A nanobody against a Brevundimonas DNA-binding protein

The starting design was a 117-residue nanobody that sat with its three CDR loops against helices of the target, a DNA-binding protein from an unclassified Brevundimonas. All structures and binding outcomes here were computed, and none was tested by experiment.

Target sequence: MSLTYPNVGGAFGALETMSTKQAGRLLGLSHRTLEDWRLKGLGPRFLKLGRRVRYRLADIAAYQDGCTFANTGEALAA

Starting binder sequence: QVQLQESGGGLVQPGGSLRLSCAASGSISNIPFMGWYRQAPGKQREPVAISMSRGGTDYAEPVKGRFTISRDNAQNKVYLQMNSLKPEDTAVYYCWLYQSKSGRQSWGQGTQVTVSS

Co-folded model of the target and the binder:
């Protein structure tokens, strides 16, 4: 099971972080794309906890919001 | 604050199907994550399925291939189609969402699903 367990401290923010594979499934991307993006300084922000990489829900959501554009011209200028 | 109300729970025999529905009091098109959790008697609440707006889905391992989450942004509803139900799926099922900027989560009041012969 790749989902973060919901009972983190009993708080309603229980699903705070996820693995690279889980983030890929939710974004519709291969985990290898996310891995490559981390090396290139692209994509969602991430936590580096020693050798482990975790993605916060907030950072995945913020990444998607930043990819939302009114038209193609706006997207190219970004 | 978006309010969530579940429906569609009930008693079903093993191998049966149910479709859970979650009605939101406001627009869900900009809600990045919505999903379903469940809590069985004597156990902790656990994730079942998560859907990202304009993205994909993810499922807990015990339900993969049997459960399907979907969104209807036009009607502000989220669904959980549950097939091939097993006694271990017996739980209260909760609709859930996560709001991007506030970081706030909202929970429904839950709907009981009981799988028993």
């Amino acid at each position: 099971m790749s989902l973060t367990y919901p009972n983190v401290g009993g708080a309603f923010g229980a699903l705070e972080t996820m693995s690279t594979k889980q983030a890929g499934r939710l974004l519709g991307l291969s985990h290898r794309t996310l891995e490559d993006w981390r090396l290139k300084g692209l994509g969602p922000r991430f936590l580096k906890l020693g050798r482990r990489v975790r993605y916060r829900l907030a950072d995945i959501a913020a990444y998607q919001d930043g990819c939302t554009f009114a038209n193609t011209g706006e997207a190219l200028a970004a | 604050q978006v309010q969530l109300q579940e429906s569609g729970g009930g008693l079903v025999q093993p191998g049966g199907s149910l479709r859970l529905s979650c009605a939101a009091s406001g627009s869900i098109s900009n809600i990045p994550f919505m999903g379903w959790y469940r809590q069985a008697p004597g156990k902790q609440r656990e994730p079942v399925a998560i859907s990202m707006s304009r993205g994909g889905t993810d499922y807990a391992e015990p339900v993969k291939g049997r459960f399907t989450i979907s969104r209807d942004n036009a009607q502000n509803k989220v669904y959980l189609q549950m097939n091939s139900l097993k006694p271990e799926d017996t739980a209260v099922y909760y609709c859930w969402l996560y709001q991007s900027k506030s970081g706030r989560q909202s929970w429904g009041q839950g709907t009981q699903v009981t799988v028993s012969s």

Numbering runs sequentially along each chain, without an antibody scheme. The binder's Phe33, Ile50, Met52, Trp96 and Tyr98 covered a hydrophobic patch formed by target Leu26, Leu27, Leu57, Ala58 and Ile60. In CDR2, Gly56 made a backbone hydrogen bond with target Leu26, Asp58 formed a salt bridge with target Arg25, and Ser53 and Arg54 hydrogen-bonded to target Gln64. Each trial edited the incumbent, meaning the best design up to that point.

1. The edits were arginine in place of Asn30 and alanine in place of Pro32 in CDR1, with glutamate in place of Gln105 in CDR3. Asn30 had no steady contact, Pro32 rested on target Ala61, and Gln105 grazed target Ala14. This binder was predicted to outbind the starting design and became the incumbent. The pose shifted, Arg30 formed a salt bridge with target Asp65, Ala32 stayed on target Ala61, and Glu105 brushed target Phe12 and Gly13. The new charge pair may have helped, but no edit was tested alone.

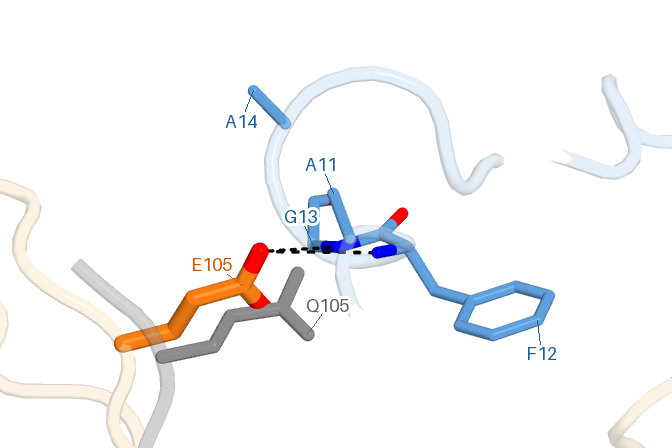
Glutamate (orange) in place of Gln105 (gray), with target Ala11, Phe12, Gly13 and Ala14 in blue. In every panel, a dashed line is a polar contact in that particular model; the text counts only contacts that most of the models share.

2. Histidine went in place of Glu105, which had only brushed target Phe12 and Gly13. The mutation boosted predicted affinity and was carried forward. His105 had no steady contact, but the pose shifted, bringing binder Phe33 onto target Leu26 and binder Tyr98 onto target Leu57. The benefit may have come indirectly through this hydrophobic packing.

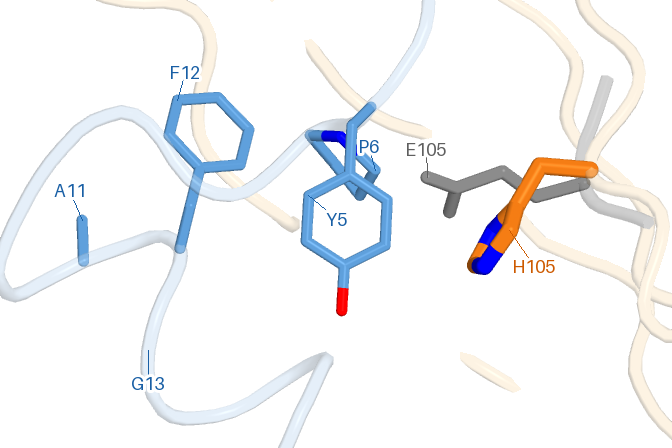
Histidine in place of Glu105, with target Tyr5, Pro6, Phe12 and Gly13.

3. This trial put leucine in place of Arg30, tyrosine in place of Phe33 and alanine in place of Gly56. Arg30 had paired with target Asp65, Phe33 had lain against target Leu26, Leu57 and Ile60, and Gly56 had bonded to the backbone of target Leu26. The sequence was predicted to bind far more loosely than the incumbent. No reliable pose emerged, and the cost could not be divided among the edits.

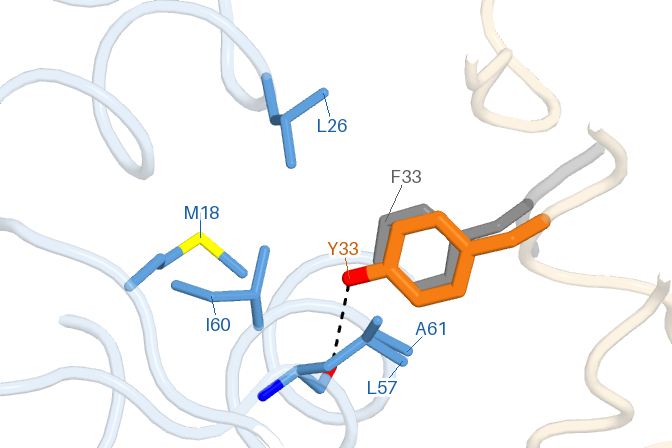
Tyrosine in place of Phe33, with target Met18, Leu26, Leu57 and Ile60.

4. CDR3 received isoleucine in place of Ser100 and aspartate in place of Arg104. Ser100 had hydrogen-bonded to target Asp65, while Arg104 had no lasting partner. In the model, this binder engaged the target less tightly than the incumbent did. Ile100 lay against target Asp65 without a hydrogen bond, and Asp104 made no steady contact. A nonpolar side chain probably suited the carboxylate poorly, although the charge reversal may also have mattered.

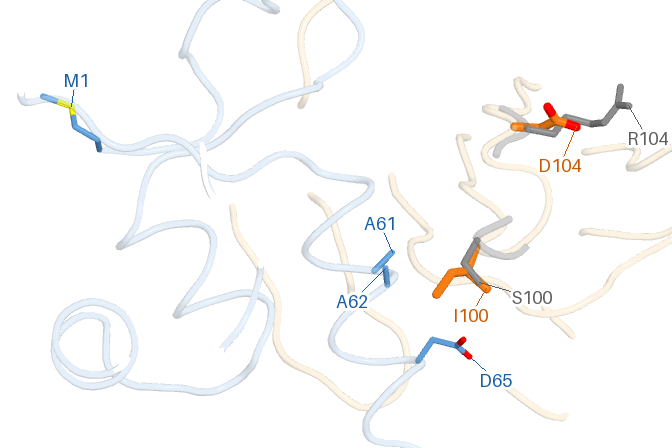
Isoleucine in place of Ser100 and aspartate in place of Arg104, with target Met1, Ala61, Ala62 and Asp65.

5. Serine went in place of Ala32, which had touched target Ala61, and asparagine in place of Tyr98, which had covered target Leu57 and Ala58. Compared with the incumbent, the edits produced much looser predicted binding. Ser32 only skimmed target Ala61, Asn98 scarcely reached target Leu57, and binder Phe33 and Ile50 came off target Leu26. Small polar side chains seemed a poor cover for this nonpolar surface.

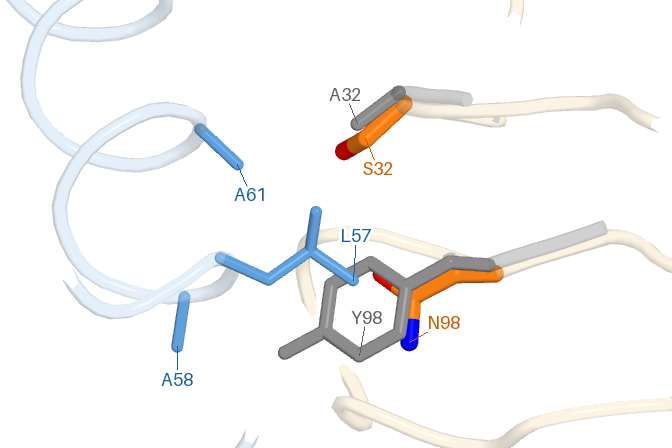
Asparagine in place of Tyr98 and serine in place of Ala32, with target Leu57, Ala58 and Ala61.

6. CDR2 received isoleucine in place of Gly56 and arginine in place of Asp58. Gly56 had made the backbone bond with target Leu26, and Asp58 had touched that leucine while pairing with target Arg25. The computed result was a large loss. The binder could not be placed with confidence. Arg58 would probably repel target Arg25, and a branched residue at 56 could disturb the close approach of the backbones.

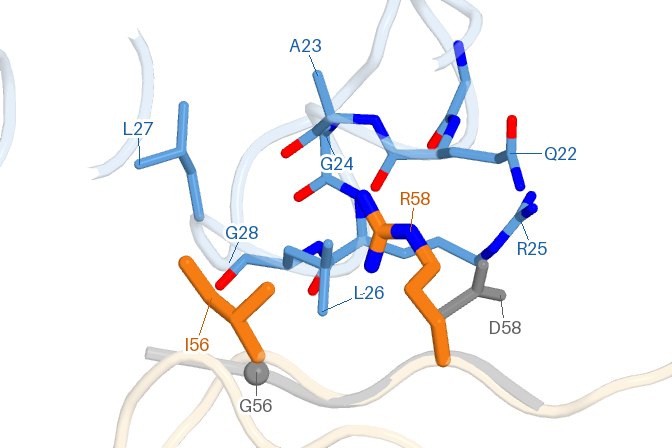
Arginine in place of Asp58 and isoleucine in place of Gly56, laid onto the earlier design's pose beside target Gln22, Arg25 and Leu26.

7. The edit was arginine in place of Phe33, whose ring had sat among target Leu26, Leu57 and Ile60. The binder was predicted to underperform the incumbent by a wide margin. It had no dependable pose, but a likely reason was the cost of burying a charge among hydrocarbon side chains.

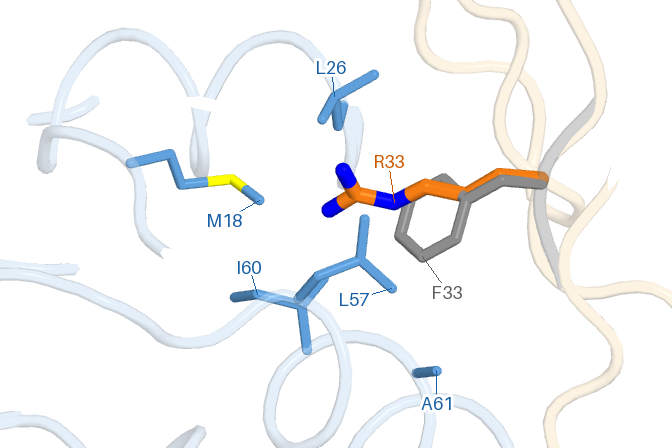
Arginine in place of Phe33, laid onto the earlier design's pose beside target Leu26, Leu57 and Ile60.

8. This trial put threonine in place of Arg54, arginine in place of Gly56 and methionine in place of Trp96. Arg54 and Gly56 had made backbone hydrogen bonds to target Gln64 and Leu26 respectively, and Trp96 had leaned on target Leu57. The mutations severely compromised predicted affinity. Without a trustworthy pose, the contacts offered no explanation, and any of the edits could have contributed.

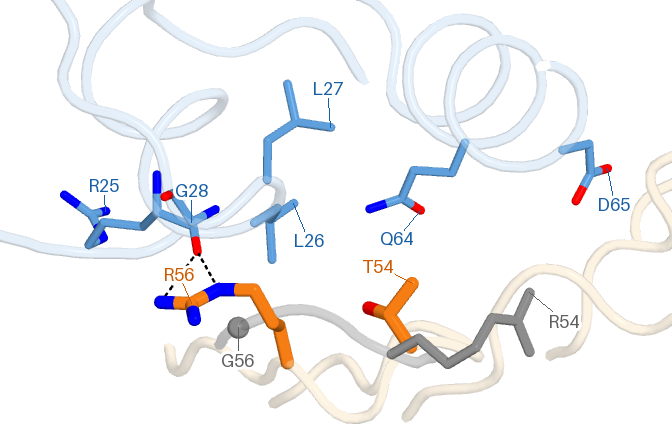
Arginine in place of Gly56 and threonine in place of Arg54, with target Arg25, Leu26, Gln64 and Asp65.

9. Valine went in place of Phe33, which had spanned target Leu26, Leu57 and Ile60. As modelled, the sequence bound far more loosely than the incumbent. Val33 reached only target Leu57, the pose shifted, and binder Met52 lost target Leu27 and Ile60. Hydrophobic character alone was apparently insufficient here without the reach of the ring.

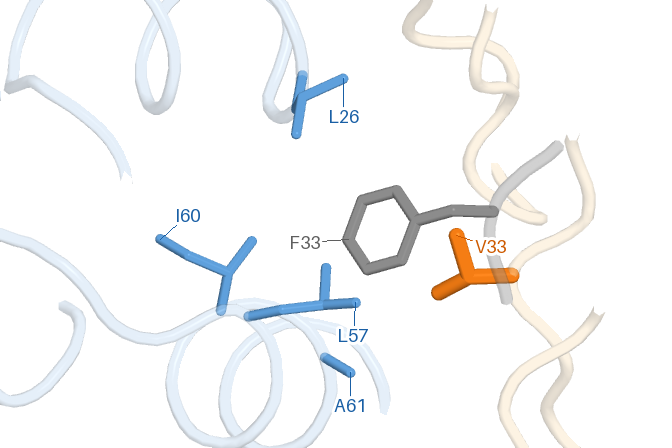
Valine in place of Phe33, with target Leu26, Leu57, Ile60 and Ala61.

10. The edits were lysine in place of Arg30, the partner of target Asp65, and methionine in place of Tyr98, which had rested on target Leu57 and Ala58. This binder was expected to engage the target less tightly than the incumbent. In a shifted pose, Lys30 had no steady contact and Met98 kept only target Leu57. Retaining the positive charge did not retain the salt bridge, perhaps because lysine lacks arginine's broad hydrogen-bonding group, though either edit could explain the loss.

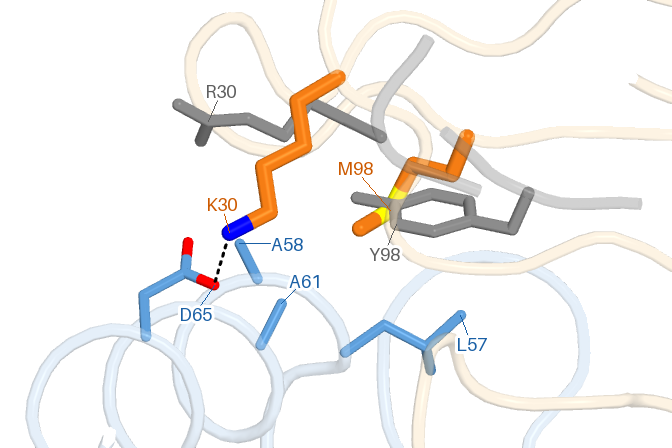
Methionine in place of Tyr98 and lysine in place of Arg30, with target Leu57, Ala58, Ala61 and Asp65.

11. Phenylalanine went in place of Gly56, the backbone partner of target Leu26. Compared with the incumbent, it produced much looser predicted binding. Phe56 lay against target Leu26, Leu27 and Gly28, but the backbone bond disappeared, as did those from binder Ser53 and Arg54 to target Gln64. Glycine probably allowed a close fit of CDR2 that added packing could not replace.

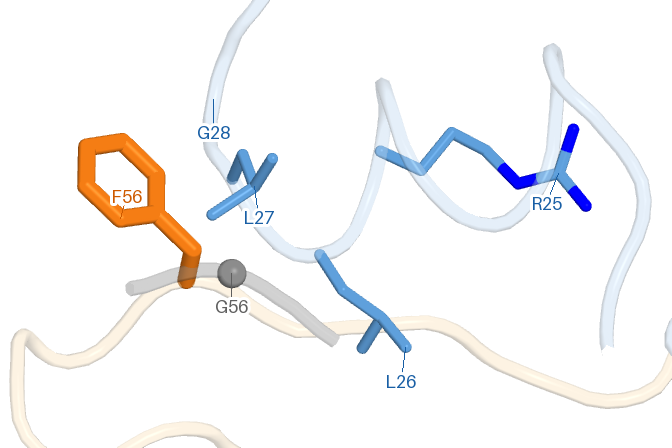
Phenylalanine in place of Gly56, with target Arg25, Leu26, Leu27 and Gly28.

12. The edit was tyrosine in place of Met52, which had nestled among target Leu26, Leu27, Ile60 and Gln64. The prediction was a large loss of binding. No reliable pose was found. A rigid ring with a polar tip may have been too bulky for the space that methionine had filled.

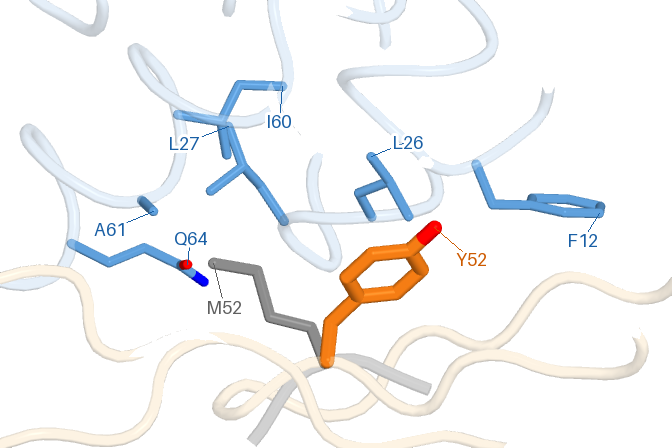
Tyrosine in place of Met52, with target Leu26, Leu27, Ile60 and Gln64.

13. This trial put methionine in place of Ile50, tryptophan in place of Asp58 and lysine in place of Ser100. Ile50 and Asp58 had touched target Leu26, Asp58 had paired with target Arg25, and Ser100 had bonded to target Asp65. The binder was predicted to fall far short of the incumbent. Met50 moved to target Leu15, Trp58 lay on target Gln22 and Leu26, and Lys100 formed a salt bridge with target Asp65. That new pair may have been outweighed by the lost bridge to target Arg25 and the altered packing.

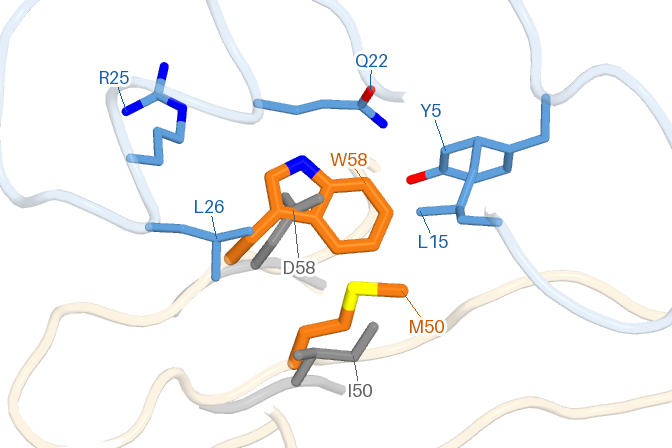
Tryptophan in place of Asp58 and methionine in place of Ile50, with target Leu15, Gln22, Arg25 and Leu26.

14. Phenylalanine went in place of Trp96, which had pressed against target Leu57. The mutation sharply reduced computed affinity. Phe96 made no steady contact, the pose shifted, and binder Phe33 lost target Leu26 and Ile60. The larger tryptophan ring probably both reached the target and supported the surrounding packing.

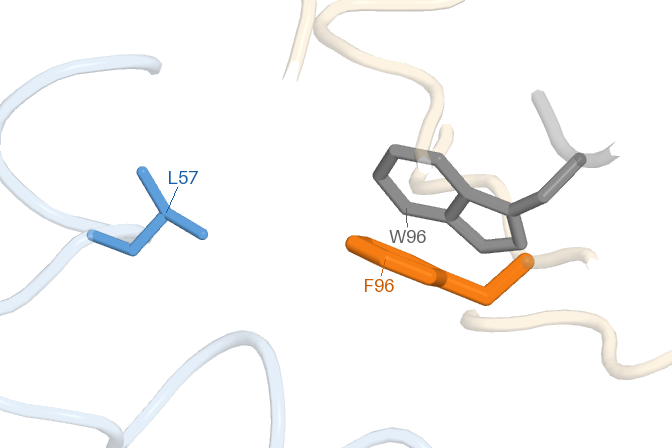
Phenylalanine in place of Trp96, with target Leu57.

15. The edits were phenylalanine in place of Ile28, a CDR1 residue with no steady contact, and leucine in place of Met52, which had touched target Leu26, Leu27, Ile60 and Gln64. The sequence was predicted to bind more tightly and became the incumbent. Leu52 kept those contacts except target Ile60, while Phe28 found no lasting partner. Binder Arg30 now also packed against target Asp65, and binder Phe33 exchanged target Leu26 for Met18. Leucine may have fitted the patch with less flexibility to lose, but an indirect effect of Phe28 could not be excluded.

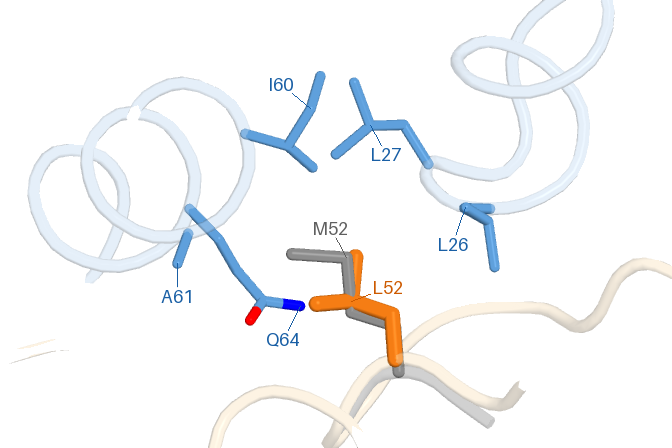
Leucine in place of Met52, with target Leu26, Leu27, Ile60 and Gln64.

16. This trial put methionine in place of Leu52, alanine in place of Ser100 and glutamate in place of His105. Leu52 had touched target Leu26, Leu27 and Gln64, and Ser100 had grazed target Ala61 and Asp65. His105 by now lay against target Ala14 and hydrogen-bonded to target Glu16. In the model, this binder engaged the target far less tightly than the incumbent did. The pose shifted and Met52 regained target Ile60, while Ala100 and Glu105 merely brushed target Asp65 and Gly10 respectively. Repulsion between binder Glu105 and target Glu16 would fit trial 2, although the other edits may have shared the cost.

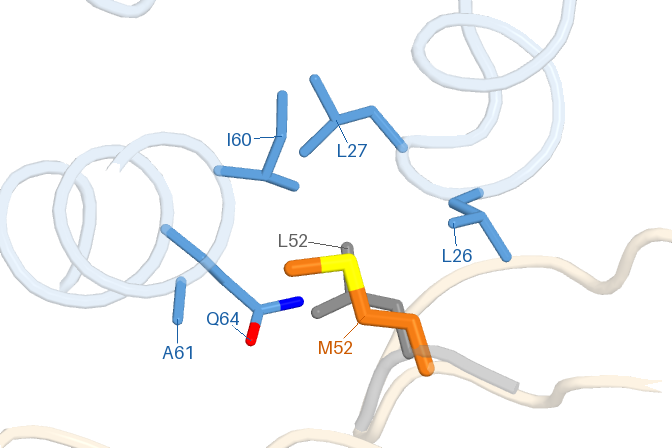
Methionine in place of Leu52, with target Leu26, Leu27, Ile60 and Gln64.

The best design came from trial 15 and was predicted to bind far better than the starting design, with a confidently modelled interface. It carried Arg30 and Ala32 from trial 1, His105 from trial 2, and Phe28 and Leu52 from trial 15.

Final binder sequence: QVQLQESGGGLVQPGGSLRLSCAASGSFSRIAFMGWYRQAPGKQREPVAISLSRGGTDYAEPVKGRFTISRDNAQNKVYLQMNSLKPEDTAVYYCWLYQSKSGRHSWGQGTQVTVSS

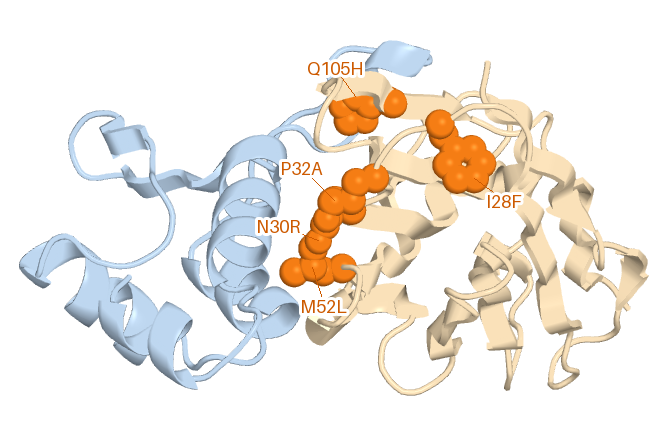
The final complex, with the target pale blue, the binder pale orange and the side chains that differ from the start as orange spheres.

The predictions favored a closely fitted hydrophobic cover over the target's Leu26, Leu27, Leu57 and Ile60. On the binder, single edits gave the clearest support to phenylalanine at 33, tryptophan at 96, and glycine at 56 for the backbone hydrogen bond. Position 52 suited a nonaromatic hydrophobic side chain, leucine in the best design. Ile50 and Tyr98 completed the cover, though they were changed only alongside other residues.

Around that core, the favored binder set Arg30 against target Asp65 and Asp58 against target Arg25, both supported only by combined edits, and histidine was preferred to glutamate at 105 near target Glu16. The predictions argued against a charged or small residue at binder position 33, a smaller ring at 96, tyrosine at 52 and added bulk at 56.